The target is a MoaD/ThiS family protein from Alphaproteobacteria, one of a group of small sulfur carriers with a ubiquitin-like fold. The site is a face of its β-sheet, with hydrophobic and polar side chains, together with the neighboring loops and helices. The binder is a nanobody, and both chains are numbered sequentially rather than by an antibody scheme.

Target sequence, possibly one domain of the full protein: MRLVFLGKFGELAPESLHSPALPDGVRTLADLKGWIARQSPPLGRAMALTTTRVAVNQALVRDLSHPVAAGDEIAFLPPMSGG

Starting nanobody: QVQLVESGGGLVQAGGSLRLSCAASGRTLSDYTVGWFRQAQGKEREFVATIRWRSGRTYYTNSVKGRFTISRDDATNTVYLQMNSLKPEDTAIYYCAAYFGSLRFGYYKDGIYAYWGQGTQVTVSS

All structures and outcomes here are computed from predicted complexes, and none is measured.

At the start, the nanobody binds mostly through CDR3. Its Tyr99, Leu103 and Ile112 gather around the target's Leu6, while its Phe105 lies against the target's Ala55, Gln58, Leu60 and Leu77. From CDR1, Arg27 forms a salt bridge with the target's Glu15.

The first variant has phenylalanine in place of Gly101 and serine in place of Tyr115, both in CDR3, and the modelled interaction gets weaker. The new ring reaches the target's Val4, Gln58, Glu73 and Ala75, but the serine loses the tyrosine's hydrogen bond to the backbone of target Gly10. The binder's Phe100 also leaves target His18, and its Ala114 leaves Gly10. Neither substitution can be blamed alone.

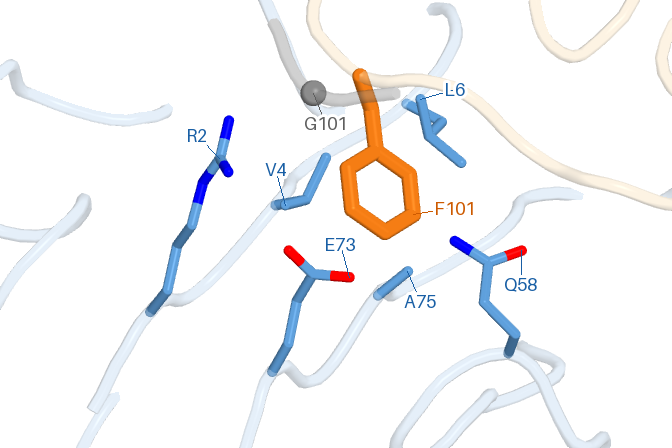
Phenylalanine in place of Gly101, with the old residue gray, the new one orange and the target's residues, including Val4, Gln58, Glu73 and Ala75, blue. Throughout, dashed lines are the polar contacts of just the one model drawn; the text follows the consensus of the predictions, so the two can differ.

Tyrosine in place of Phe100, in CDR3, is predicted to strengthen binding. The ring keeps its contacts with the target's Val4 and His18 and adds Arg2. A hydroxyl probably suits this spot, where a hydrophobic patch meets a charged side chain. This variant becomes the best design so far.

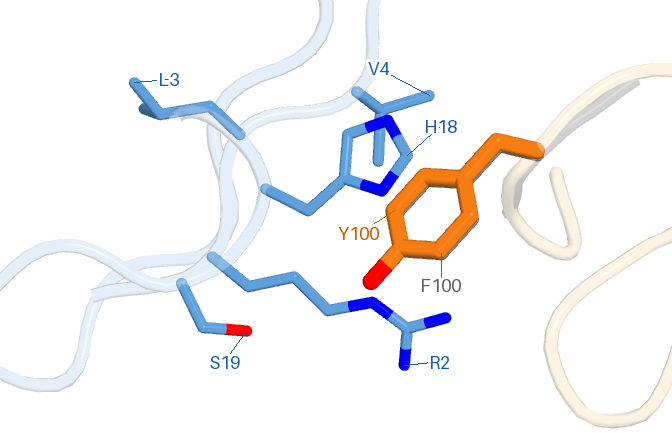
Tyrosine in place of Phe100, with the target's Arg2, Val4 and His18.

Valine in place of Ile112, in CDR3, leaves predicted binding about the same. The shorter side chain gives up the target's Leu6 but still touches Met80, and the main-chain hydrogen bond with target Gly7 survives. The extra carbon seems to matter little, and isoleucine stays.

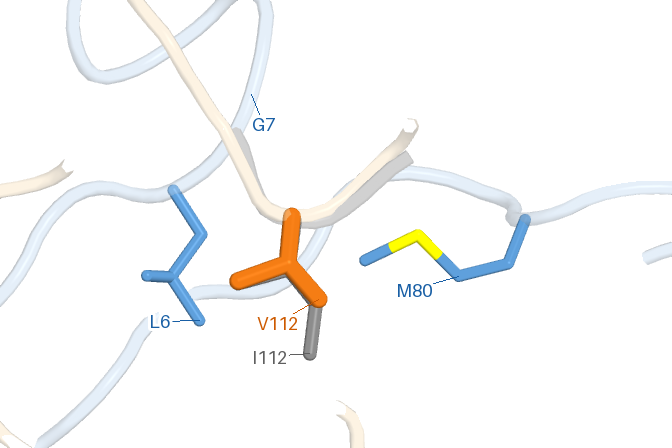
Valine in place of Ile112, with the target's Leu6, Gly7 and Met80.

With tyrosine in place of Asp31, in CDR1, the calculation shows no real preference. The aspartate only grazes the target's Arg2, whereas the ring rests against it. That added contact may simply offset the loss of a negative charge near the arginine. The substitution is not kept.

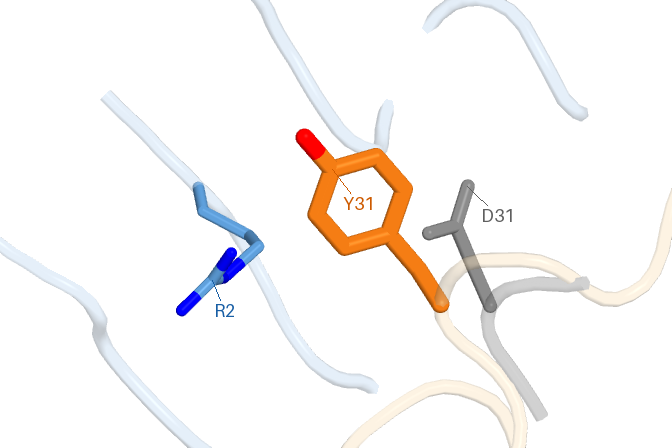
Tyrosine in place of Asp31, with the target's Arg2.

Tyrosine in place of Gly101 makes the nanobody far less likely to bind, by the model. The ring meets the target's Val4, Gln58 and Glu73 and hydrogen-bonds to the latter two. However, the binder's Tyr100, though it gains a hydrogen bond to target Arg2, loses Val4 and His18, and the binder's Arg27 no longer lies against target Glu15. Both rings tried at 101 coincide with lost contacts next door, suggesting that bulk here displaces the loop. Glycine stays.

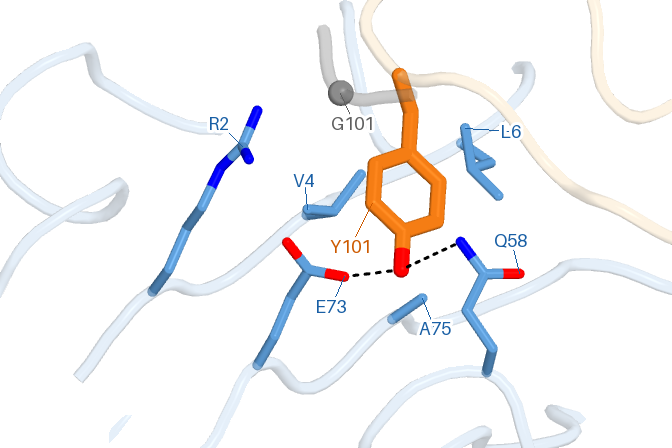
Tyrosine in place of Gly101, with the target's Val4, Gln58 and Glu73.

Glutamate in place of Tyr113, in CDR3, is strongly disfavored by the calculation. The tyrosine only brushes the target's Gly7, yet without it the model cannot place the nanobody reliably. Direct contacts do not explain this; perhaps the ring supports the loop's shape. The tyrosine is retained.

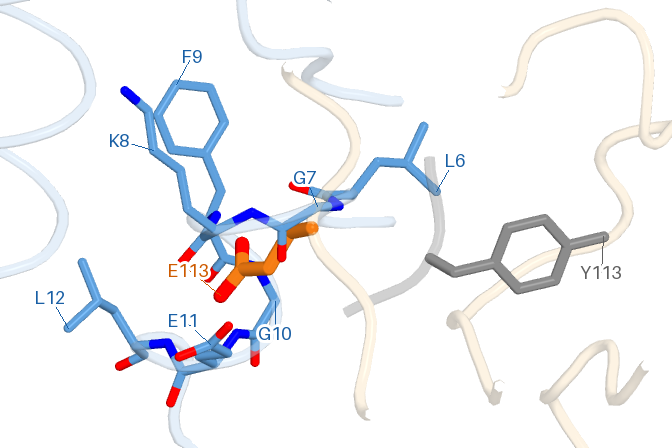
Glutamate in place of Tyr113, laid onto the earlier design's pose near the target's Leu6, Gly7 and Gly10.

With methionine in place of Leu103, in CDR3, the modelled interaction gets stronger. The side chain still covers the target's Leu6 and now reaches Ala75 as well. A longer, flexible, unbranched chain probably fits this hydrophobic stretch of sheet more fully. Met103 joins Tyr100 in the best design so far.

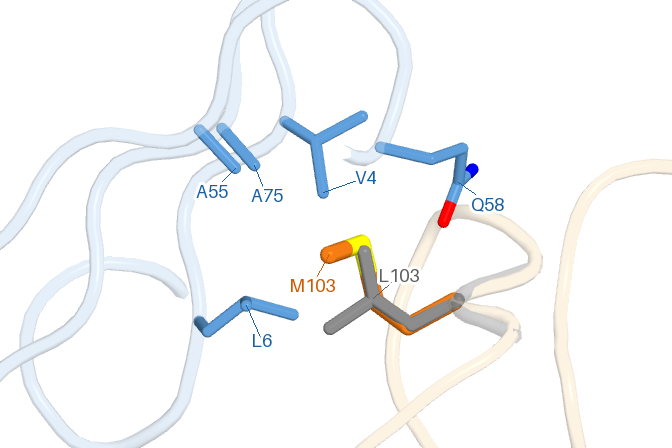
Methionine in place of Leu103, with the target's Val4, Leu6 and Ala75.

Tyrosine in place of Asp31, combined with glutamine in place of Ser102 in CDR3, is favored by the calculation. This time the tyrosine lies against both Arg2 and Glu73 of the target and hydrogen-bonds to Glu73. The glutamine keeps the serine's backbone hydrogen bond to target Gln58, while the binder's Gln1 loses its bond to the backbone of target Ala13. The new contacts are the tyrosine's, but it made no difference alone in an earlier background, so the credit cannot be divided. Both substitutions are carried forward.

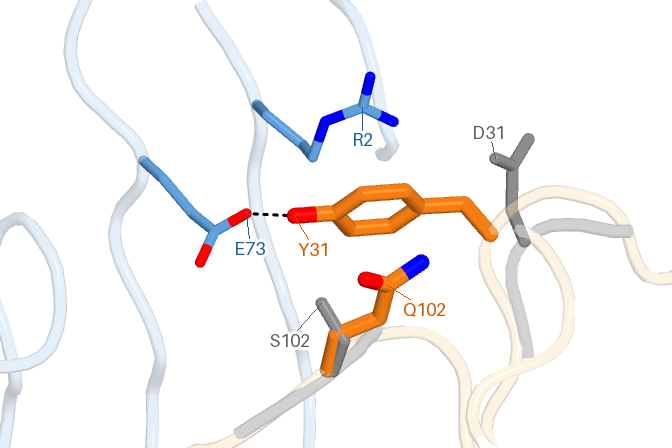
Tyrosine in place of Asp31 and glutamine in place of Ser102, with the target's Arg2 and Glu73.

Leucine in place of Gly106, in CDR3, makes the nanobody more likely to bind, by the model. The glycine has no lasting contact, the leucine only skims the target's Leu77 and Met80, and the binder's Phe105 loses Leu77. These contacts hardly account for the gain, though replacing a glycine may steady the loop. Leu106 enters the best design so far.

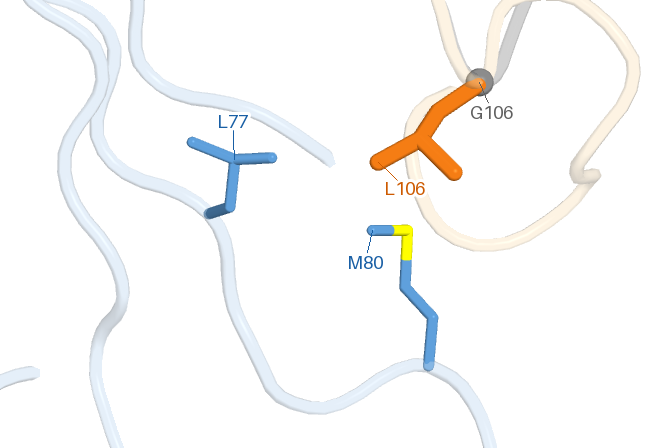
Leucine in place of Gly106, with the target's Leu77 and Met80.

Histidine in place of Tyr31 is predicted to weaken binding. The smaller ring makes only glancing contact with the target's Arg2 and loses Glu73 altogether, hydrogen bond included. It appears too short to span the pair, so tyrosine stays.

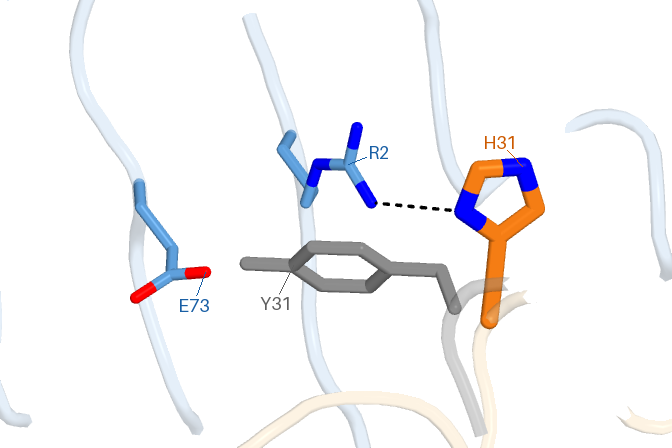
Histidine in place of Tyr31, with the target's Arg2 and Glu73.

Arginine in place of Tyr100 is disfavored by the calculation. In the best design so far, the tyrosine hydrogen-bonds to the target's Arg2 as well as touching Arg2, Val4 and His18. The arginine holds only His18, to which it hydrogen-bonds, and the binder's Tyr31 loses both Arg2 and Glu73. A positive charge beside target Arg2 is plausibly unwelcome, and the variant is dropped.

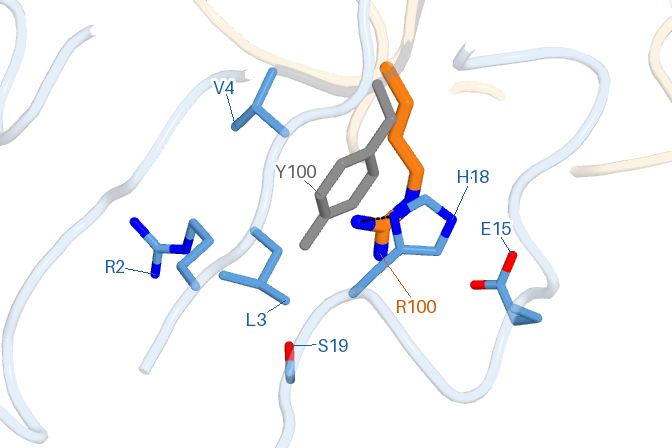
Arginine in place of Tyr100, with the target's Arg2, Val4 and His18.

When phenylalanine returns in place of Tyr100, the modelled interaction gets weaker. The ring still touches the target's Arg2, Val4 and His18, but the hydrogen bond to Arg2 is gone. This comparison isolates the hydroxyl and suggests that its bond is worth keeping, so Tyr100 remains.

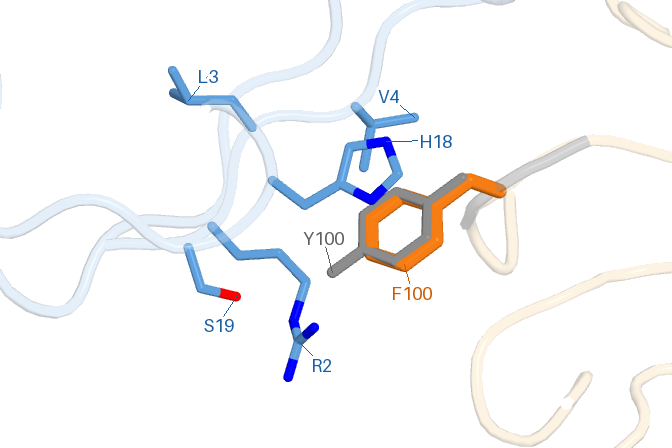
Phenylalanine in place of Tyr100, with the target's Arg2, Val4 and His18.

Glutamine in place of Ala114, in CDR3, leaves the nanobody less likely to bind, by the model. Either residue rests on the target's Gly10, but with glutamine the binder's Tyr115 loses its hydrogen bond to that glycine's backbone. A small side chain probably lets the loop sit closer to the helix. Alanine is kept.

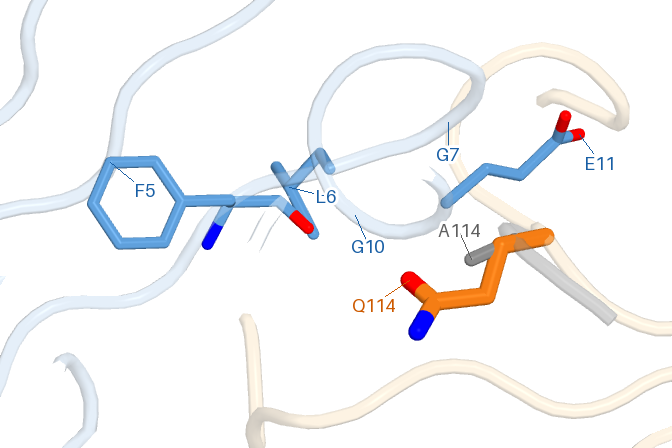
Glutamine in place of Ala114, with the target's Gly7, Gly10 and Glu11.

Aspartate in place of Tyr99, in CDR3, is predicted to weaken binding sharply. The tyrosine lies against the target's Leu6, and with aspartate no dependable arrangement of the complex emerges. A short, charged side chain is likely a poor partner for that leucine, and the ring may also brace the loop. The substitution is discarded.

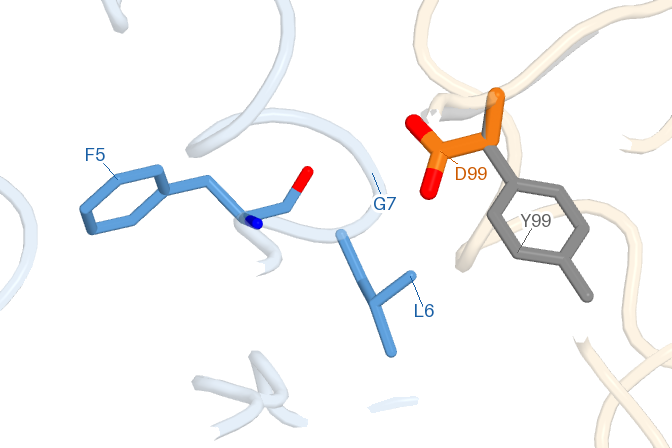
Aspartate in place of Tyr99, laid onto the earlier design's pose beside the target's Phe5, Leu6 and Gly7.

With leucine in place of Tyr100, the modelled interaction gets much weaker. Leucine touches only the target's His18, abandoning Arg2 and Val4, and the binder's Tyr31 loses its hold on target Glu73. Of the residues tried here, only the aromatic ones span all three partners, so the flat ring seems to matter as well as the hydroxyl. Tyrosine stays.

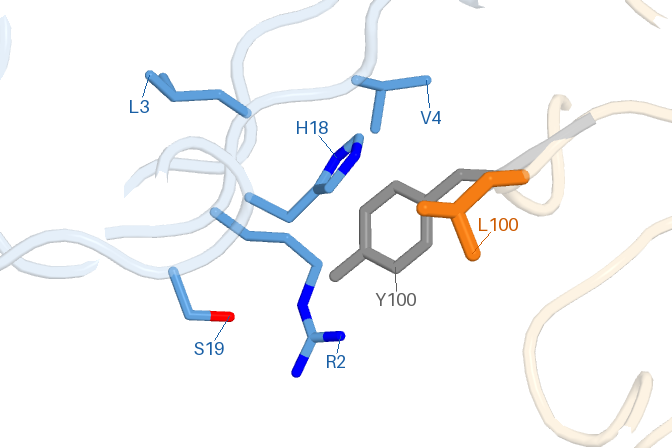
Leucine in place of Tyr100, with the target's Arg2, Val4 and His18.

Glycine in place of Tyr31 is disfavored by the calculation and is not kept. The contacts with the target's Arg2 and Glu73 vanish, and the binder's Tyr100 slips off target Val4. Since changing either tyrosine can disturb the other, the two probably support each other around Arg2.

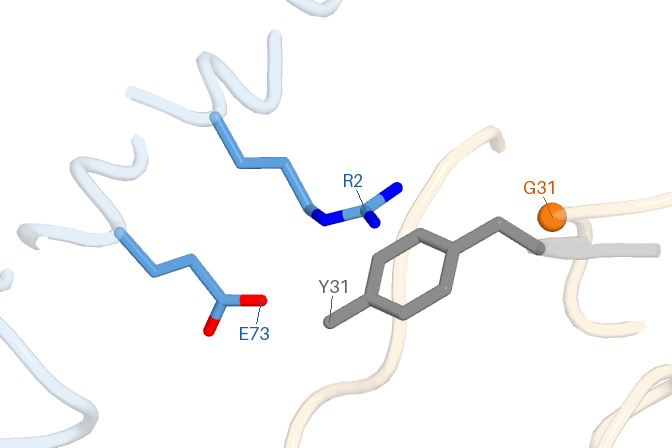
Glycine in place of Tyr31, with the target's Arg2 and Glu73.

The best design overall carries Tyr31, Tyr100, Gln102, Met103 and Leu106. It is far more likely to bind than the starting nanobody, by the model, and its interface is predicted with confidence.

Final nanobody: QVQLVESGGGLVQAGGSLRLSCAASGRTLSYYTVGWFRQAQGKEREFVATIRWRSGRTYYTNSVKGRFTISRDDATNTVYLQMNSLKPEDTAIYYCAAYYGQMRFLYYKDGIYAYWGQGTQVTVSS

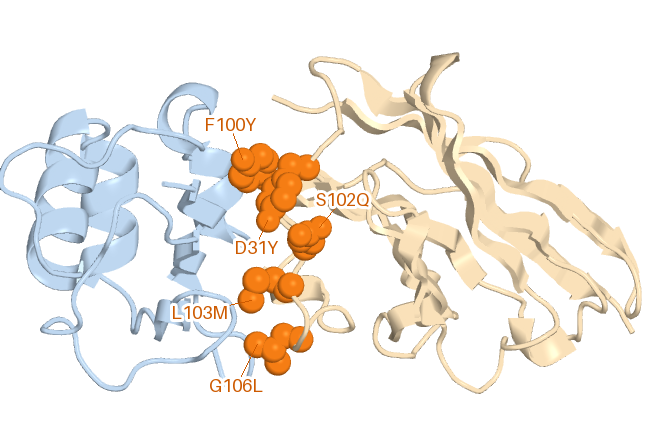
The whole final complex, with the target pale blue, the nanobody pale orange and the side chains that differ from the start as orange spheres.

For this target, the predictions favor tyrosines at binder positions 31 and 100, one spanning the target's Arg2 and Glu73, the other covering Val4 and His18 while hydrogen-bonding to Arg2. Around the target's Leu6 they favor nonpolar surface from the binder: a ring at 99, methionine at 103 and isoleucine at 112, where valine does about as well. Leucine is preferred to glycine at 106, for unclear reasons.

The modelled interface also retains backbone hydrogen bonds from binder residues 102 and 104 to target Gln58, and from 112 to target Gly7. The binder's Phe105 lies on target Gln58 and Leu60, its Tyr115 bonds to target Gly10, and its Arg27 pairs with target Glu15. The binder's Arg54, in CDR2, sits near the like-charged target Arg2 and remains untested.

The calculations argue for keeping binder positions 101 and 114 small, and against acidic residues at 99 or 113, histidine or glycine at 31, and a nonaromatic side chain at 100. New contacts are not favored when they come at the expense of those their neighbors already make.